The target is a glycoside hydrolase from a Verrucomicrobiota bacterium, possibly a single domain of the enzyme.

Target sequence: MKKNITRETNQQSAAGDQLLTSPVRFEFESATAKAVGVAGTFNEWDPSVAGMHPDGEGRWVRELILPPGTYEYRFVVDGEWADDPRAIESTENPFGGRNAVLKVAAPTCDR

Starting minibinder sequence: SAAEIARNNRKARRQMRLIRRYLRKHGPKAYSLGRQALASLLLLPKKVSKKVRREIKKLIREVREAIRLAAQ

The predicted pose of the binder on its target:
Amino acid sequence: MKKNITRETNQQSAAGDQLLTSPVRFEFESATAKAVGVAGTFNEWDPSVAGMHPDGEGRWVRELILPPGTYEYRFVVDGEWADDPRAIESTENPFGGRNAVLKVAAPTCDR
Amino acid sequence: SAAEIARNNRKARRQMRLIRRYLRKHGPKAYSLGRQALASLLLLPKKVSKKVRREIKKLIREVREAIRLAAQ
């Protein structure tokens, strides 16, 4: 008889198991940029829907809920492409520069 | 200014060359990079010569067609 011991504790968790992921948070630091966006495989590389929000401390942020998978992205800073200088993993872009690689893990629906 | 246009022409021609090489190499399987190529063309400077502007517009059409074919 096994009772899968809850892999979790009781707690707030809760609910939704839509569960699949936490939001992904993109950050870009610039005190001088007037507009920053993030474009990548998740938005079909479309810079027009990619806007990020300044947080008042010289950072630009955007959170997205992304399904598990591997994504690539770059920033757009004042109308120009820019690499993410903090990316741990990246791949070469055949059109110049590098794409940052982001991997979103599946949650474990364990037993 | 003419110097600005000359710089922008060179930037645009370099981007177009890389994109044409890519299209030649990958053909209809260029779905994700095709969208990135389109975005790169759309972000090119607008102050370019008329000849370069026509070339950019032509390549945009070619990239859009490649994306369409890759989606089939």

All structures and effects on binding described here were computed, not measured.

## Step 1: Y22F+L43D

Binding-wise, the Y22F+L43D variant was predicted to be severely impaired. In the parent sequence, Tyr22 lay against target Phe95, and Leu43 against target Pro47, Val76 and Trp81. The variant could not be placed reliably on the target. A charged aspartate seemed a poor match for that nonpolar patch, although the lost hydroxyl at position 22 may also have mattered.

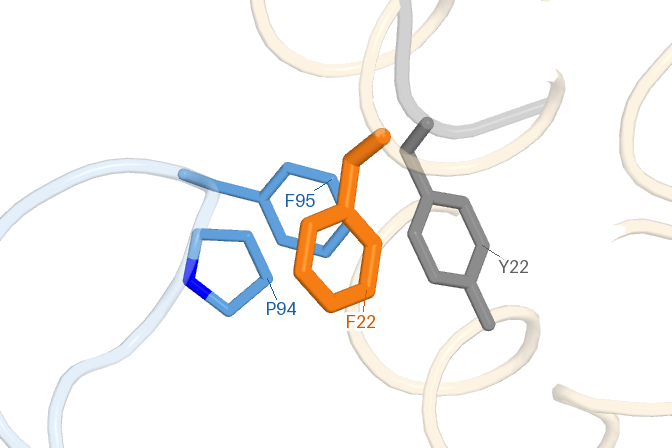
Y22F near target Pro94 and Phe95, with the variant laid onto the earlier design's pose; in close-ups, old side chains are gray, new ones orange and target residues blue. Here and below, any dashes link polar atoms that lie close in one sampled model; the description keeps to bonds found in a majority of the models.

## Step 2: L18F+A37G

Computed against the parent sequence, L18F+A37G was strongly negative for binding. Leu18 on binder helix 1 and Ala37 on helix 2 had both touched target Phe95, and the variant gave no trustworthy complex. The larger ring may have crowded Phe95, or glycine may have removed a contact and loosened the helix.

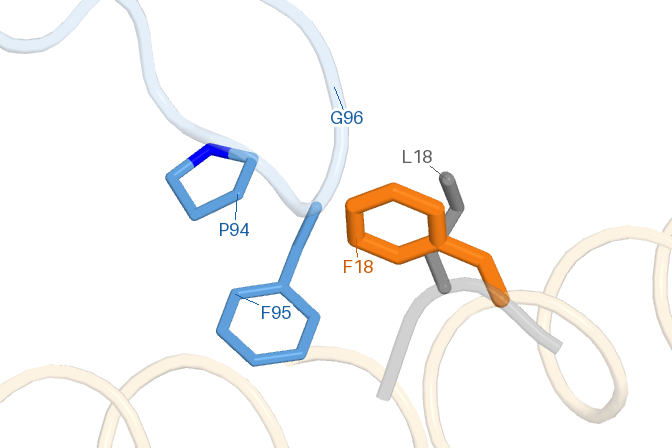
L18F beside target Pro94, Phe95 and Gly96.

## Step 3: A37V+L43Y

With A37V+L43Y, modelled binding dropped. The binding geometry became uncertain, so the new contacts were unknown. Both changes added bulk where the parent already met the target, at Phe95 and at the Pro47, Val76 and Trp81 patch, and either may have been too large.

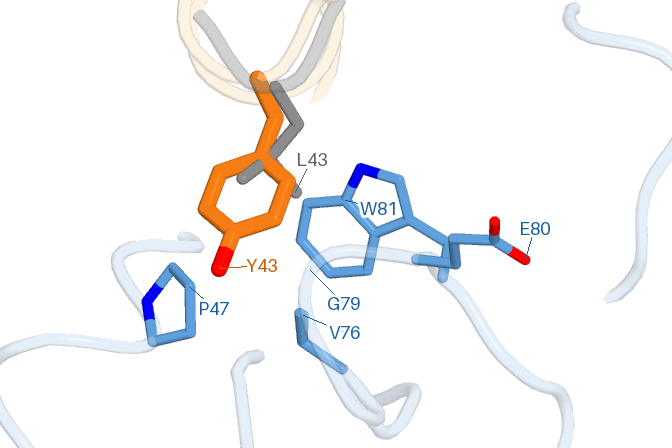
L43Y with target Pro47, Val76, Gly79, Glu80 and Trp81.

## Step 4: L33R+L42H

The L33R+L42H variant showed improved predicted binding and became the parent sequence. On binder helix 2, Leu33 had touched only target Pro94. Arg33 kept that contact, reached Phe95 and formed a salt bridge with Glu72, as its long nonpolar stem and charged tip allowed. Position 42 had no lasting target contact before or after, while binder Leu43 gained one with target Gly79. Arginine was the likelier contributor, but was not tested alone.

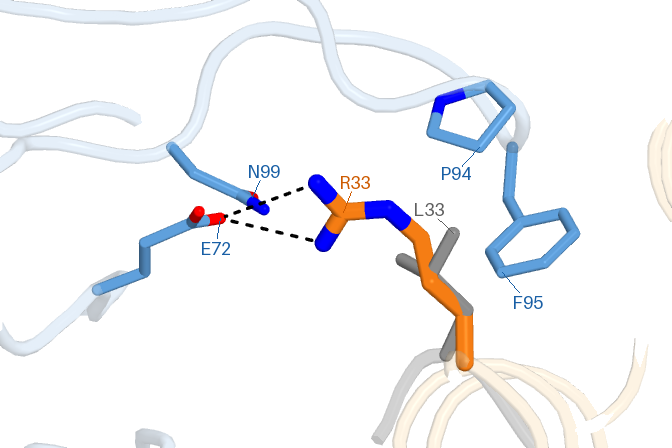
L33R with target Glu72, Pro94, Phe95 and Asn99.

## Step 5: S40I

Relative to the parent sequence, S40I was computed to be positive for binding and was carried forward. Ser40, on binder helix 2, had hydrogen-bonded to target Trp81. Isoleucine gave up that bond and nestled against both Trp81 and Phe95. This single change suggested that covering the two aromatic rings was worth more than the polar contact.

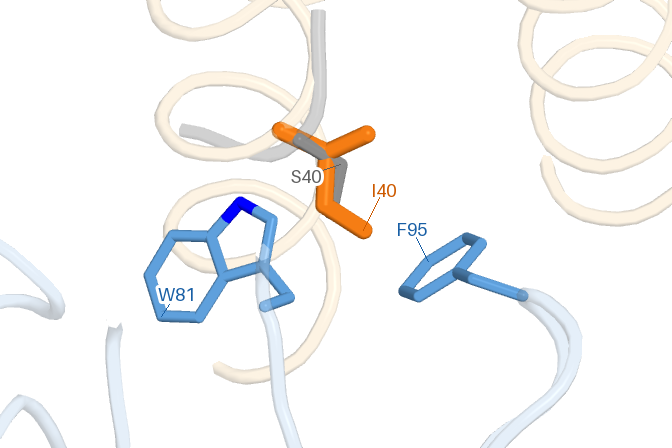
S40I with target Trp81 and Phe95.

## Step 6: P28S+I40N

When P28S+I40N was tried, binding fell in the model. Asn40 touched target Trp81 and hydrogen-bonded to it, but lacked isoleucine's contact with Phe95. Binder Lys11 also lost its salt bridge to target Glu80, while binder Gln36 gained contact with target Asn93. Loop position 28 made no persistent contact in either form, so position 40 seemed the more probable cause.

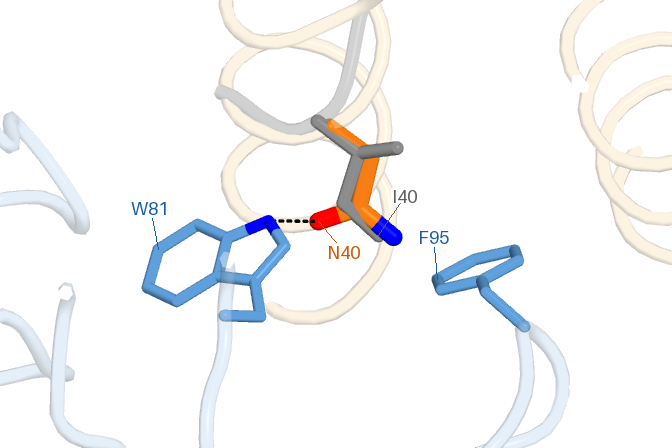
I40N beside target Trp81 and Phe95.

## Step 7: V48I

In predicted binding, the V48I variant was essentially unchanged, and the parent sequence was kept. Neither residue at this binder loop position engaged the target consistently, which probably left the extra carbon little to contribute.

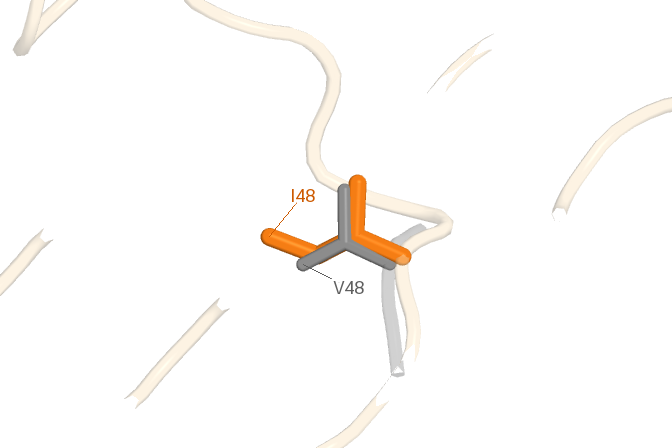
V48I, with no target residue close enough to be drawn.

## Step 8: K11Y+I19R

The computed effect of K11Y+I19R was sharply negative for binding. On binder helix 1, Lys11 had paired with target Glu80 and Ile19 had rested against target Phe95. No dependable arrangement emerged for the variant. Tyrosine could not replace the charge, and arginine put a charged group at a nonpolar contact, so either could have been responsible.

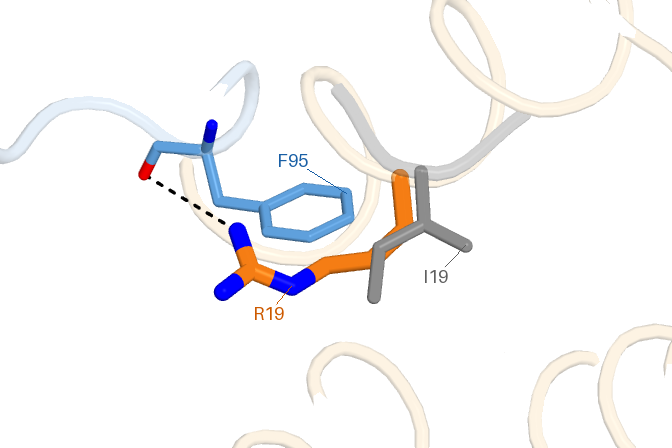
I19R near target Phe95.

## Step 9: N9D+I40N

N9D+I40N lowered predicted binding. Position 9, on binder helix 1, had no stable target contact as either residue. Asn40 again touched and hydrogen-bonded to target Trp81 while leaving Phe95. The same result with a different partner change strengthened the inference that position 40 favored isoleucine's nonpolar reach.

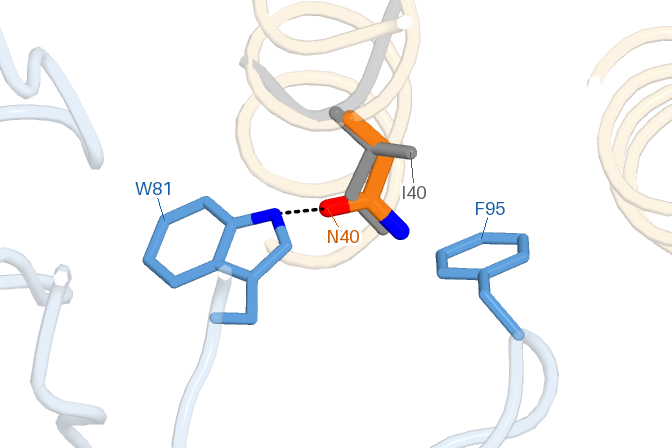
I40N with target Trp81 and Phe95.

## Step 10: L69I

Modelled binding of the L69I variant was about the same, and the change was not retained. Position 69 lay on binder helix 3, where neither isomer made a lasting contact with the target.

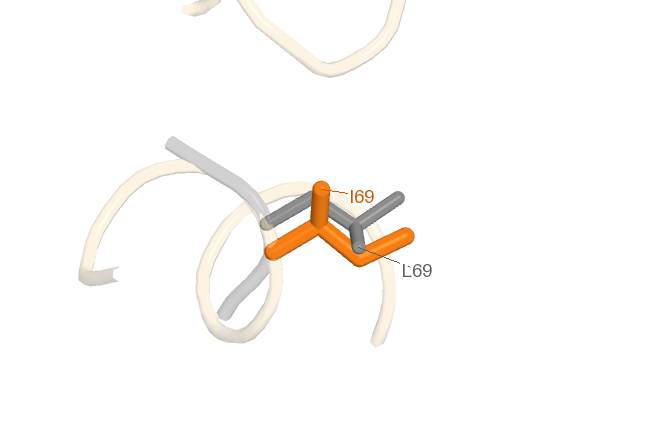
L69I, with no target residue near enough to be shown.

## Step 11: Y22A+I40L

Set against the parent sequence, Y22A+I40L was negative for computed binding. Binder Ala22 still touched target Pro94 and Phe95, as Tyr22 had, and Leu40 still touched Trp81 and Phe95. The contact partners therefore did not explain the decline. Alanine may have covered less surface, or leucine's different branching may have fitted less closely.

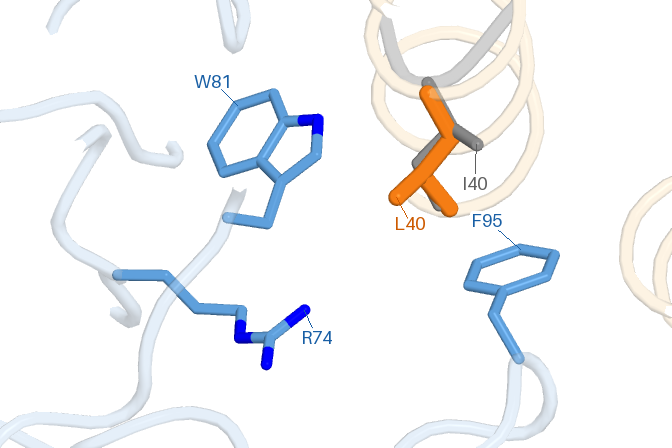
I40L with target Arg74, Trp81 and Phe95.

## Step 12: I19L+R33H

With I19L+R33H, binding dropped steeply in the model. Binder Leu19 preserved the contact with target Phe95. His33 stayed against Pro94 and Phe95 but lost the salt bridge to Glu72. That loss was the visible difference, yet a poor fit of the histidine ring or of the reshaped side chain at position 19 could also have been the cause.

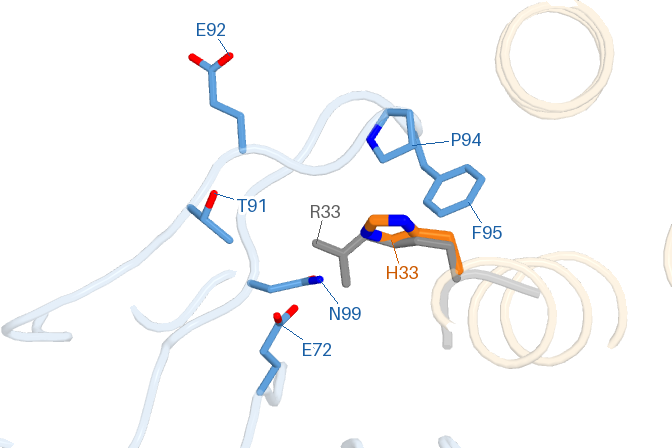
R33H with target Glu72, Thr91, Glu92, Pro94, Phe95 and Asn99.

## Step 13: P28S+A30N

Binding was predicted to improve in the P28S+A30N variant, which became the parent sequence. Neither binder loop position held a target contact before or after. Nearby on helix 2, however, Tyr31 now lay against target Glu44 and hydrogen-bonded to it, and Ser32 hydrogen-bonded to target Trp45. The altered loop may have repositioned the start of the helix, though neither change could be credited alone.

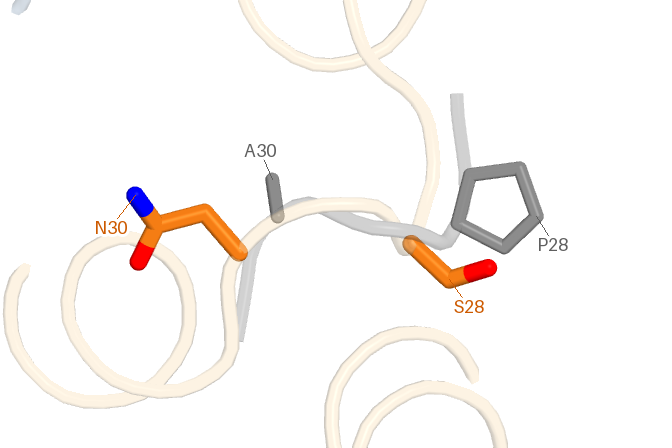
P28S+A30N, with no target residue close enough to be drawn.

## Step 14: Q15L+A39N

Compared with the parent sequence, Q15L+A39N was computed to be strongly negative for binding. Binder Gln15 had hydrogen-bonded to the backbone of target Phe95, which Leu15 only grazed. Asn39 kept alanine's contacts with target Trp45 and Trp81 and added a hydrogen bond to the Trp45 backbone. That gain apparently could not offset the lost glutamine bond, crowding at the tryptophans, or both.

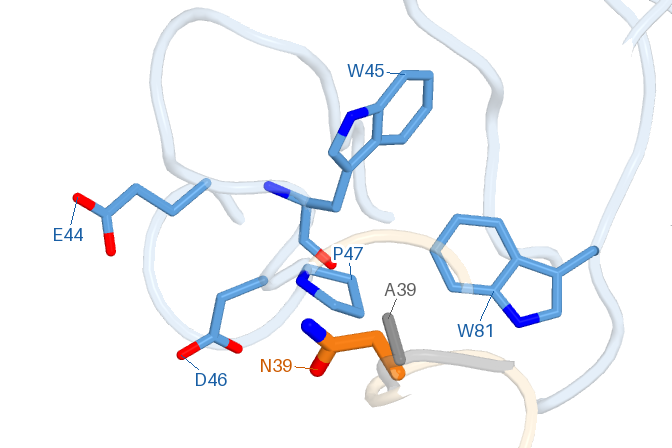
A39N with target Glu44, Trp45, Asp46, Pro47 and Trp81.

## Step 15: R33Q+R35T

With R33Q+R35T, predicted binding held roughly steady, and the parent sequence was retained. Binder Gln33 touched target Pro94 and Phe95 but formed no salt bridge with Glu72. Thr35 still touched target Glu44, having lost arginine's salt bridge and backbone hydrogen bond to that residue and its contact with Trp45.

The contacts did not explain why such losses cost so little, although exposed salt bridges often contribute little because water competes for the charges. The result cast doubt on the Glu72 pairing as the sole explanation for steps 4 and 12.

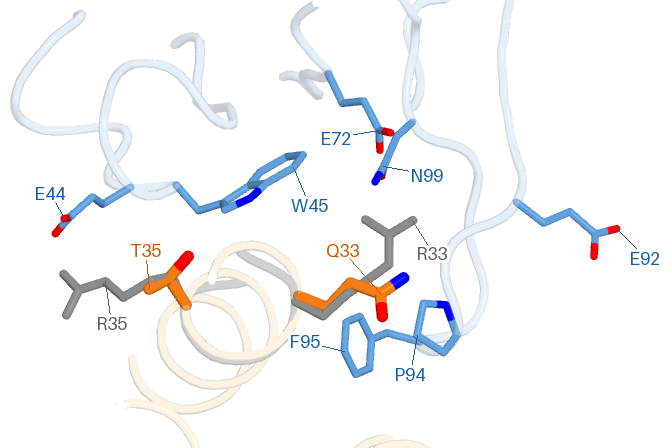
R33Q+R35T with target Glu44, Trp45, Glu72, Glu92, Pro94, Phe95 and Asn99.

## Step 16: Q15D+A39L

Binding-wise, the Q15D+A39L variant was predicted to be greatly impaired. Binder Asp15 scarcely reached target Phe95 and lost the backbone hydrogen bond. Leu39 touched target Pro47 as well as Trp45 and Trp81, and binder Leu43 gained contact with Gly79, but the salt bridges from binder Lys11 to Glu80 and Arg35 to Glu44 disappeared. As in step 14, losing glutamine and enlarging alanine came together, so their effects could not be separated.

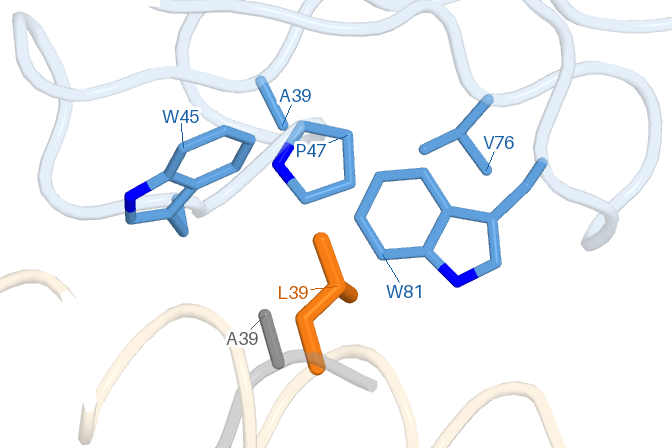
Binder A39L with the target's Ala39, Trp45, Pro47, Val76 and Trp81.

## The resulting design

The best design came from step 13 and carried P28S+A30N+L33R+S40I+L42H. Its predicted binding was far better than that of the starting sequence, and its interface was modelled with confidence.

Final sequence: SAAEIARNNRKARRQMRLIRRYLRKHGSKNYSRGRQALAILHLLPKKVSKKVRREIKKLIREVREAIRLAAQ

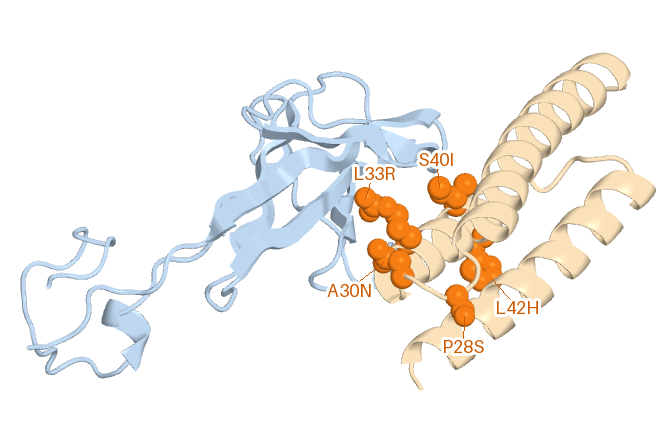
The whole final complex, with the target pale blue, the binder pale orange and side chains that differ from the start as orange spheres.

The predictions favored close nonpolar contact with the target's aromatic residues. Binder Leu18, Ile19, Tyr22, Gln36, Ala37 and Ile40 surrounded target Phe95, while Ala39 met Trp45 and Trp81, and Leu43 met Val76 and Trp81. The clearest preference was for isoleucine at position 40, spanning Trp81 and Phe95.

Polar contacts bordered this core, from binder Lys11 to target Glu80, Gln15 to the Phe95 backbone, and Gln36 to Asn99. With Ser28 and Asn30 in the preceding loop, binder Tyr31 and Ser32 also bonded to target Glu44 and Trp45. Arginines at positions 33 and 35 paired with target Glu72 and Glu44, but glutamine and threonine together served about as well.

On the evidence of paired changes, the predictions favored keeping Lys11, Gln15 and the small alanines at positions 37 and 39. They argued against added bulk at positions 18 and 43, histidine at 33, asparagine at 40, and charge at the nonpolar contacts of 19 and 43.